# A helical minibinder against a PAP2/haloperoxidase domain protein

The target was a phosphatidic acid phosphatase type 2/haloperoxidase domain-containing protein from Mycobacteriales. Its site combined a nonpolar helical surface, a polar patch with two histidines and an arginine-bearing edge. Each mutation's effect was inferred from modelling, so structures and outcomes alike were computed rather than measured.

Target sequence: MPNKLSIAESRVLESIQNAAFDVPGVVPTARGLSHLGEHALGWMGSAALGASLDKKRREGWVRIGAAAFTAHAASVVLKRIVRRKRPDYSYVRVGVKTPSRLSFPSSHATSTTAFLVGLSHLTGSKAPLVGVPVMMASRMVLGVHYPTDTVAGAAIGAATARAMTKEKDA

Starting binder, 78 residues: QESIAKILKKIVVLMFFVETAAALAAGEDYEEELKHWREIMRRAGISESTIDRVVDAAENGLPPSELGEFLESVLADE

Modelled complex:
């Protein structure tokens, strides 16, 4: 049985879905983002491509890929420790199939945030960071994560990228 | 001098091992997860014989300490 916090968060999901789920383009876009970030493969592939094409900053791209991998692996481990089940309520619609029943933390939020923070460090621009709340919202609109799953994921991903993609930060 | 295609294949296989250990610990939907990963490896351009070798290694419990060497050998002809 879900706890009181999870039930309260599920009502946040219901409110988000009442506003957004039936808006044309929202669910298809959220599904596209879900596929892009699945298993962190889109981010690691993008980093590998960046390392190949942008040789001046190759080491930076490699660090971004390593950060996305490490963040994702950490999220997989944490899912097994925490074992929070995904939202499963009659009033919450589910807009995409997920490879795991484990909700906390959101692996999509984790690896995406590690990638985008790392890209922000590499480029010197904060523009990539816009994608962090976009990915978090996409998971909630699809009904597959609680808000706290996405916040924890973003925090872990940001911490990982900070540790692995800032040059000479120590 | 690895091609981008070889690197992507290594990434896919590596993530399969990361996710497989976690999935085995969860004890659920292993068959569906395996079908899913075979399709991902196929889309990455990994040959069926190599996919079979990767899955066999995972099912037989390839030690994490041997994974790097395994990746190099199993993808050598890809």
């Amino acid at each position: 049985m879900p706890n009181k916090l999870s039930i309260a968060e599920s009502r946040v999901l219901e409110s988000i879905q009442n506003a957004a789920f039936d808006v044309p383009g929202v669910v298809p876009t959220a599904r596209g983002l879900s596929h892009l970030g699945e298993h962190a493969l889109g981010w690691m592939g993008s980093a590998a491509l960046g390392a190949s094409l942008d040789k001046k900053r190759r080491e930076g791209w490699v660090r971004i890929g390593a950060a996305a991998f490490t963040a994702h692996a950490a999220s997989v481990v944490l899912k097994r420790i925490v074992r929070r089940k995904r939202p499963d309520y009659s009033y919450v619609r589910v807009g995409v199939k997920t490879p795991s029943r484990l909700s906390f933390p959101s692996s999509h939020a984790t690896s995406t945030t590690a990638f985008l923070v790392g890209l922000s460090h590499l480029t010197g621009s904060k523009a990539p960071l816009v994608g962090v709340p976009v990915m978090m919202a996409s998971r909630m609109v699809l009904g597959v994560h609680y808000p706290t799953d996405t916040v924890a994921g973003a925090a872990i991903g940001a911490a990982t990228a900070r540790a692995m993609t800032k040059e000479k930060d120590a | 001098q690895e091609s981008i295609a070889k690197i992507l294949k290594k990434i896919v296989v590596l993530m399969f091992f990361v996710e497989t250990a976690a999935a085995l610990a969860a004890g659920e939907d292993y068959e569906e997860e395996l079908k899913h990963w075979r399709e991902i490896m196929r889309r990455a351009g990994i040959s069926e014989s190599t996919i079979d070798r990767v899955v066999d290694a995972a099912e037989n419990g390839l030690p994490p300490s041997e994974l790097g060497e395994f990746l190099e050998s199993v993808l050598a002809d890809e």

The binder laid its first helix along the site, with its second helix beside target E38, H39 and L41. Each step mutated the parent sequence, the best design so far, which changed only where stated. All mutations were in the binder.

## Along the two binder helices

Step 1, I11M+A25Y, was predicted to be harmless. In the first helix, methionine rested against target M44 as isoleucine had, and position 25 made no lasting contact with either side chain. Binder M15 lost its packing against target L41, and binder H36 against target H39, at no evident net cost.

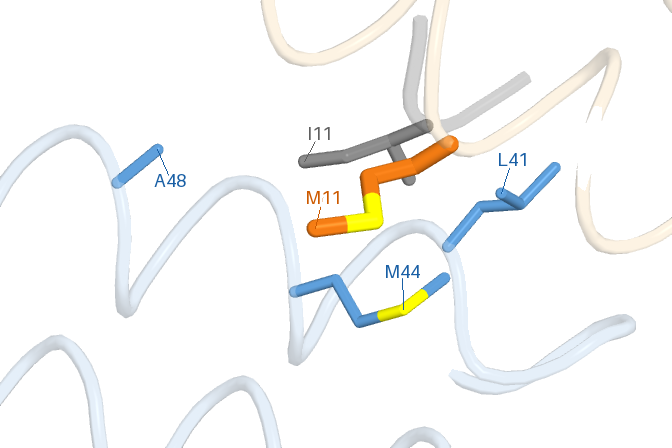
I11M beside target L41, M44 and A48, with the old side chain gray, the new one orange and target residues blue. Only one of the repeated predictions is pictured each time, with dashes for its possible hydrogen bonds; only those that persist from model to model count as bonds in the text.

With A23S+W37Y in step 2, predicted binding was much weaker. In the second helix, tryptophan had covered target H39 and L41, whereas the smaller tyrosine reached only H39. Serine added a hydrogen bond to target R80, which alanine had only grazed, and binder I40 picked up L41. These gains may not have made up for the broad indole ring.

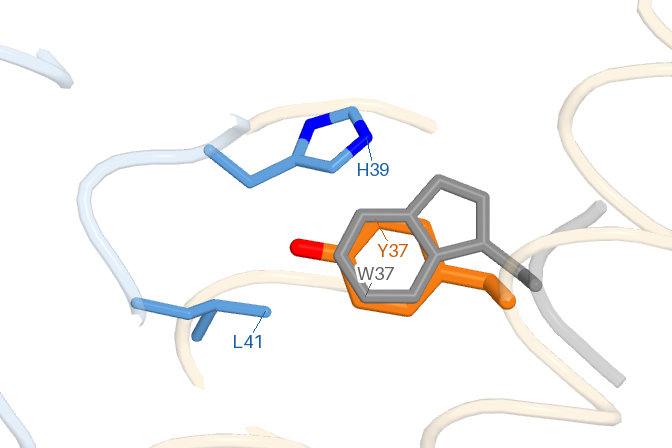
W37Y beside target H39 and L41.

Step 3, L14D+E28Q, was expected to hurt. Aspartate still lay against target F69, but a carboxylate is a poor substitute for leucine beside an aromatic ring, and shedding its water was probably costly. In the loop between the helices, glutamine packed against and hydrogen-bonded to target R80 and R83, where glutamate had made no steady contact.

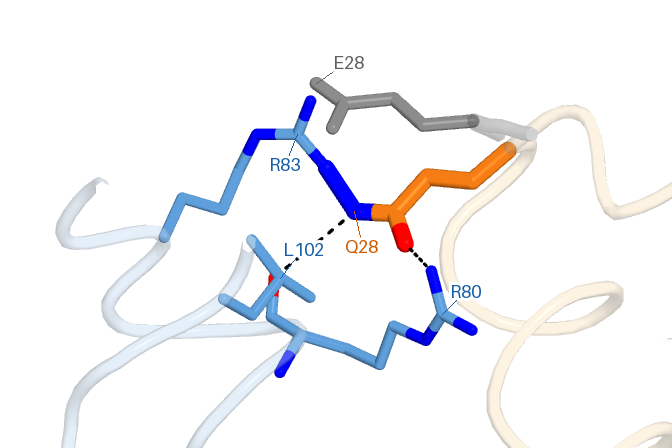
E28Q near target R80, R83 and L102, with the old binder laid onto the new pose.

M15F+H36E, step 4, was predicted to destabilize the complex severely, and no reliable pose emerged. Methionine had fitted among target H39, L41, F69 and H72, while histidine had hydrogen-bonded to target E38 and H39. A rigid phenyl ring may have fitted that space badly, or the new glutamate may have repelled E38.

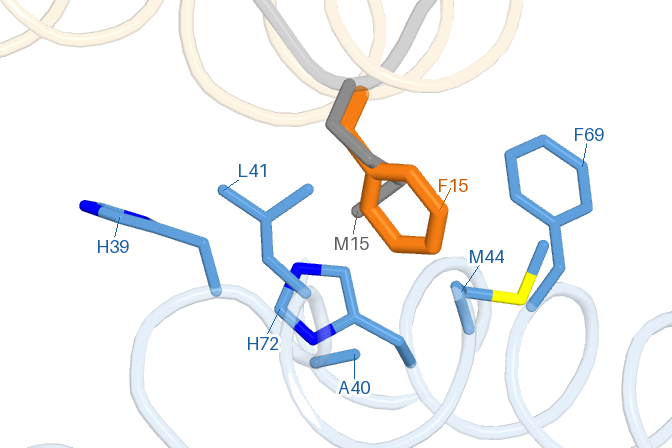
M15F among target H39, A40, L41, M44, F69 and H72.

## The first helix and its flanks

Step 5, I4L+L24K, was predicted to be helpful and became the parent sequence. Isoleucine had touched target A48 alone; leucine, branching farther from the backbone, reached L49 too. Position 24 stayed clear of the target. Binder E28 gained packing against target R80 and a salt bridge with R83, while binder A22 lost its backbone hydrogen bond to R80. Both the wider nonpolar contact and the charge pairing could have contributed.

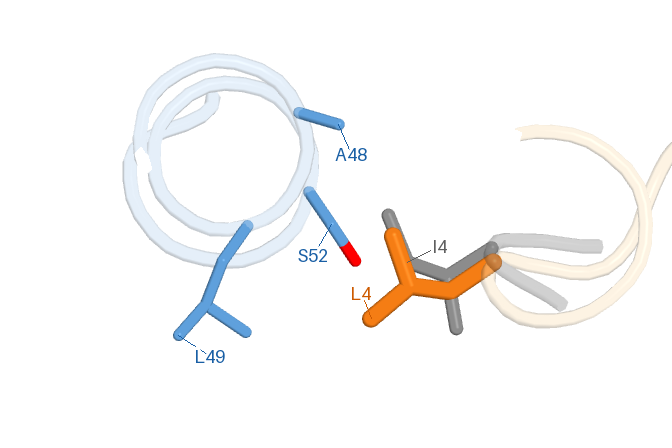
I4L beside target A48, L49 and S52.

In step 6, L8M+A21G was expected to help, and both mutations were carried forward. Methionine lay over target G45, as leucine had, where the absence of a target side chain leaves room for a nonpolar group. Neither alanine nor glycine at 21 held a target contact, and binder E28 stopped packing against R80. The contacts did not explain the improvement.

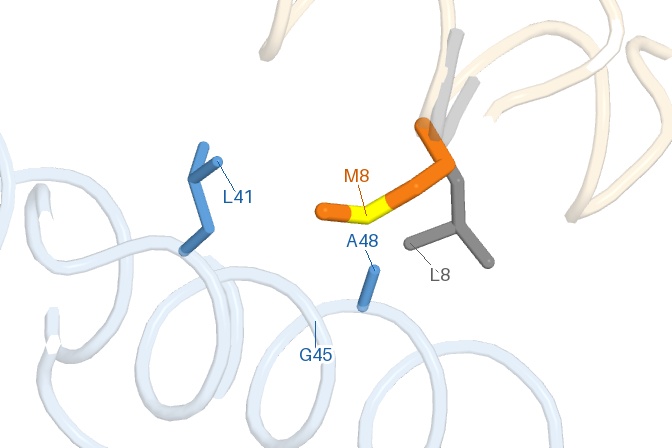
L8M near target L41, G45 and A48.

For Q1Y+V18I, step 7, predicted binding fell sharply, and the binder could not be placed with confidence. Valine had sat against target F69 and A73, whereas the N-terminal glutamine had no regular partner. An extra methyl group might have strained a snug fit, but the tyrosine's part could not be separated out.

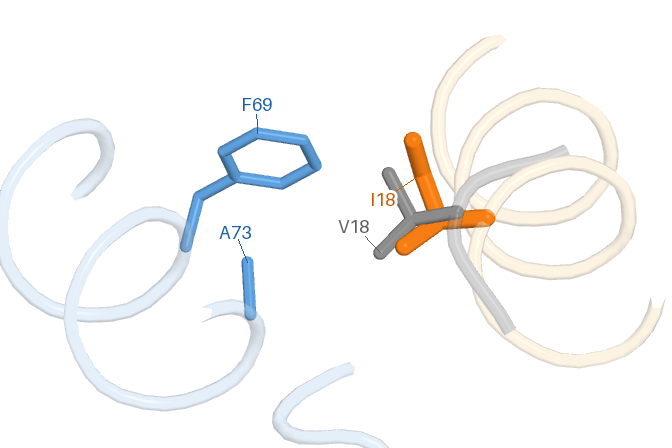
V18I beside target F69 and A73.

Step 8, Q1N+E33K, was predicted to be very harmful and gave no trustworthy pose. Position 1 had been free of steady contacts, and E33, in the second helix, had only brushed target R80. Reversing a charge near that arginine might have caused repulsion, though such sparse contacts offered little explanation.

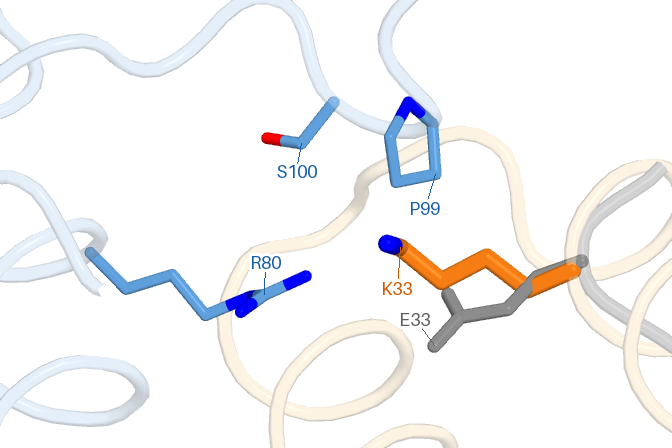
E33K near target R80, P99 and S100, with the variant laid onto the parent's pose.

V12T+T20I in step 9 was predicted to stabilize the complex, and this variant became the parent sequence. Valine had packed against target L41, which the similarly shaped but more polar threonine hardly touched. Binder W37 gained contact with L41, perhaps compensating. Position 20 engaged the target neither before nor after, so any effect there was probably indirect.

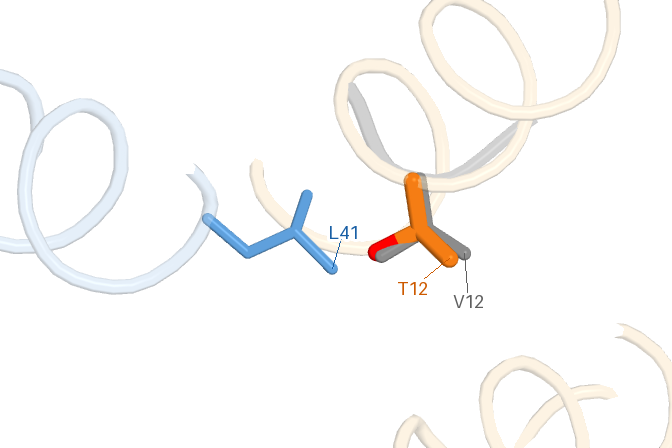
V12T beside target L41.

## Around the target histidines

Step 10, E19M+A23E, was expected to hurt badly, and the pose became uncertain. Glutamate 19, in the first helix, had hydrogen-bonded to target H39 and H72 and packed against H39 and V76. Methionine offered length but no comparable hydrogen bonding. The other mutation put a larger, charged group where alanine had just reached target R80.

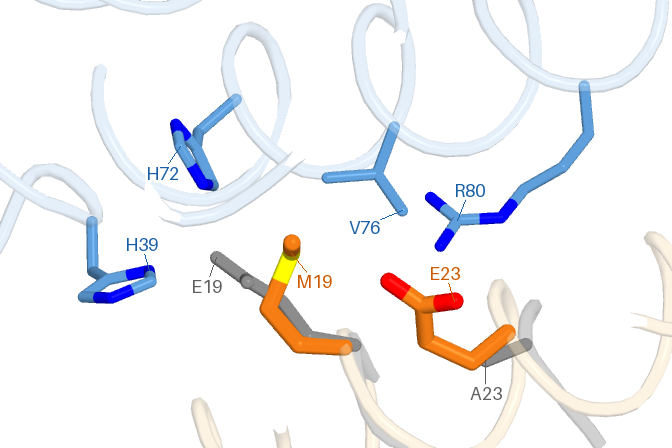
E19M+A23E near target H39, H72, V76 and R80, with the variant laid onto the parent's pose.

Predicted binding was far weaker with L4P+M15Q in step 11. Proline, which tends to disrupt helices, touched target S52 in place of leucine's A48 and L49. Glutamine kept methionine's contacts with target F69 and H72 and hydrogen-bonded to the H39 backbone, but lost M44. Although binder M8 gained target L41, the reduced nonpolar packing at 4 and 15 plausibly mattered more.

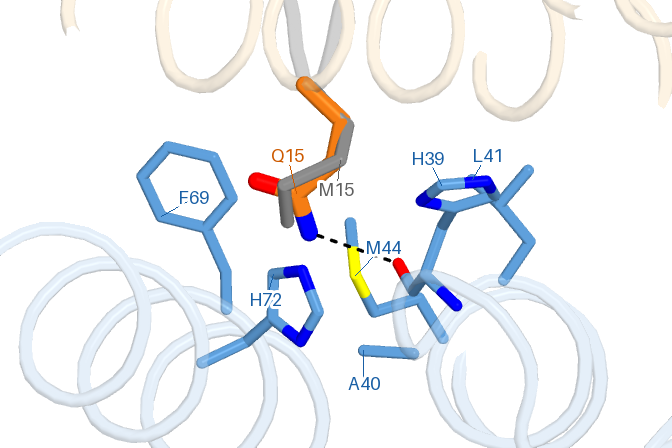
M15Q among target H39, A40, L41, M44, F69 and H72.

In step 12, E19Q+A23K was predicted to be strongly destabilizing, leaving no dependable pose. Glutamine kept glutamate's reach, but its neutral amide may have been a poorer partner for target H39 and H72. Lysine also brought a positive charge close to target R80, so either mutation could have been responsible.

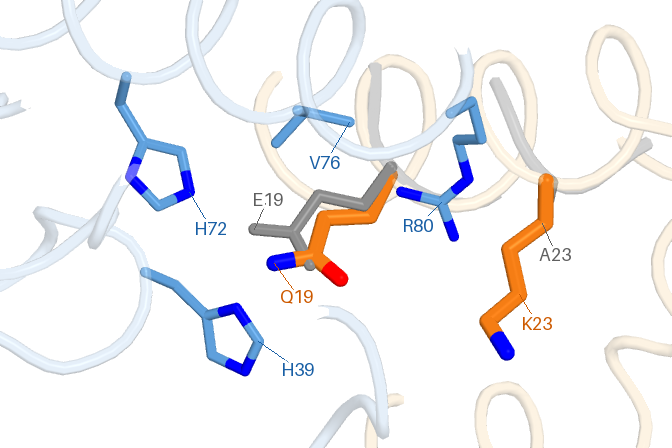
E19Q+A23K near target H39, H72, V76 and R80, with the variant laid onto the parent's pose.

E19P+A23D, step 13, was expected to do substantial harm, and its placement was unresolved. Proline removed the carboxylate that had bridged the target histidines and probably distorted the helix. Aspartate might have paired with target R80, but no such interaction could be established.

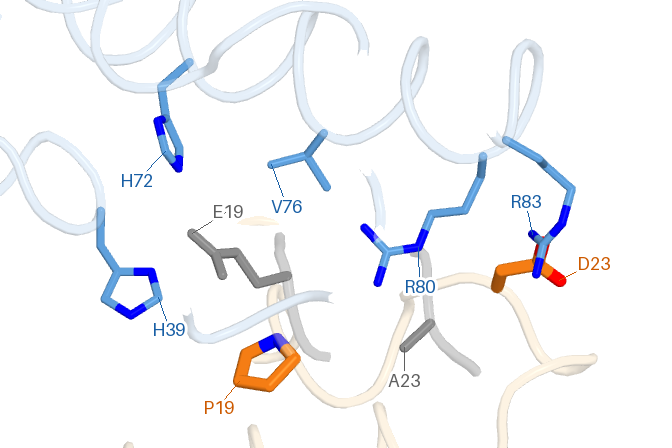
E19P+A23D near target H39, H72, V76, R80 and R83, with the variant laid onto the parent's pose.

Step 14, V18I+E19D, greatly weakened predicted binding. Isoleucine retained valine's contacts with target F69 and A73, and binder M15 gained target L41. Aspartate still hydrogen-bonded to both histidines but, being one carbon shorter, lost the packing against H39 and V76. This suggested that glutamate's length mattered along with its charge, although V18I had also been part of the large loss in step 7.

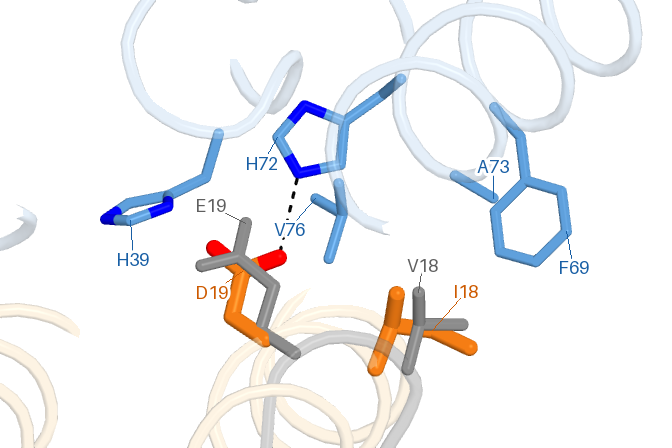
V18I+E19D beside target H39, F69, H72, A73 and V76.

Step 15 introduced E19Q+H36M, which was predicted to be highly harmful and produced no credible pose. Both original residues had hydrogen-bonded to target H39, with E19 also engaging H72 and H36 engaging E38. Neutralizing one and making the other nonpolar probably undermined this network from both helices.

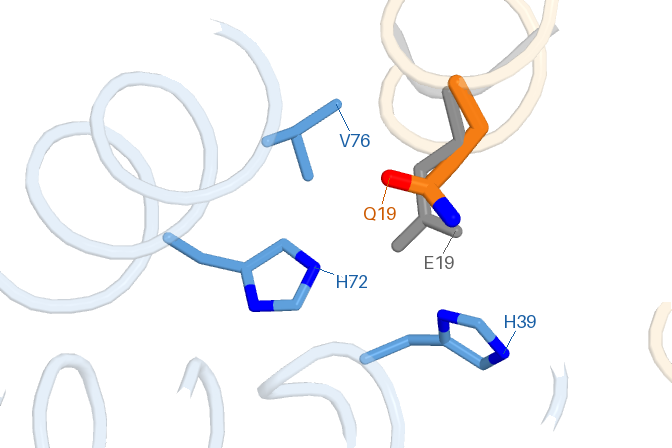
E19Q beside target H39, H72 and V76.

## The arginine edge and neighboring contacts

A23H+E28D in step 16 gave weaker predicted binding. Histidine packed against and hydrogen-bonded to target R80, which alanine had scarcely met. The shorter aspartate kept glutamate's salt bridges with R80 and R83 but not its packing against R80. Binder A22 also lost R80, and binder W37 lost target L41, suggesting a small shift that the new hydrogen bond did not repay.

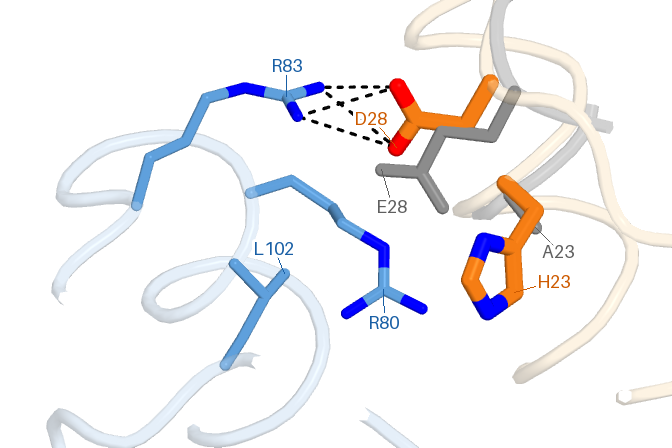
A23H+E28D near target R80, R83 and L102.

Step 17, I11V+A26V, was expected neither to help nor to hurt. Valine 11 preserved the contact with target M44, and valine 26 rested against target R80 as alanine had. Binder W37 lost target L41 here too, so that contact alone did not appear decisive.

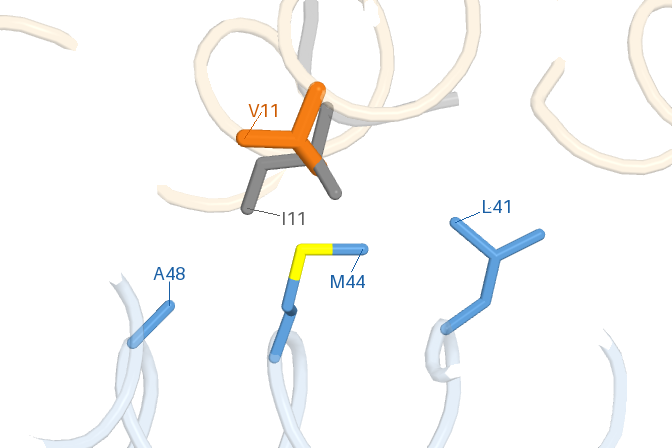
I11V beside target L41, M44 and A48.

In step 18, A22E+I40T was predicted to destabilize the complex markedly, and no convincing pose was found. Alanine had sat against target R80, and isoleucine, in the second helix, against target H39. Glutamate may have been too large despite its complementary charge, while threonine offered H39 less nonpolar surface.

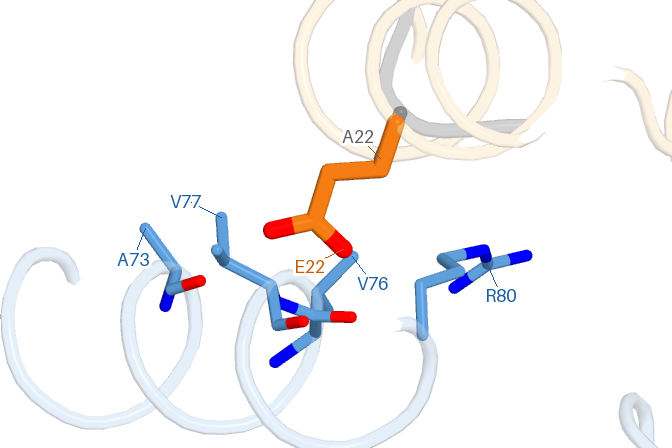
A22E near target A73, V76, V77 and R80, with the variant laid onto the parent's pose.

## What the predictions favor

The best design came from step 9 and carried I4L+L8M+V12T+T20I+A21G+L24K. It had a confidently modelled interface and much stronger predicted binding than the starting binder.

Final sequence: QESLAKIMKKITVLMFFVEIGAAKAAGEDYEEELKHWREIMRRAGISESTIDRVVDAAENGLPPSELGEFLESVLADE

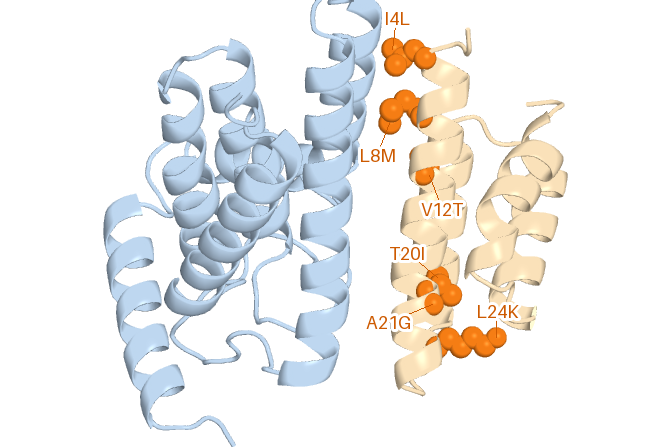
The final complex, with the target pale blue, the binder pale orange and side chains that differ from the start as orange spheres.

The predictions favored a nonpolar stripe along the binder's first helix: L4 on target A48 and L49, M8 over G45, L14 and V18 against F69, and flexible M15 among M44, F69 and H72. Binder position 11 accepted isoleucine, methionine or valine against target M44.

At the polar patch, they favored a full-length glutamate at binder position 19, bridging target H39 and H72. Binder H36 added hydrogen bonds to target E38 and H39, with W37 and I40 packed around H39. At the edge, small binder side chains at 22, 23 and 26 suited target R80, while binder E28 paired with R80 and R83.

The changes to avoid, on these predictions, were replacing binder E19 or H36, shrinking W37, enlarging A22, A23 or V18, and putting proline or polar groups into the stripe. Additional hydrogen bonds did not by themselves improve predicted binding. Because mutations always came in pairs, each preference for a single position remained an inference.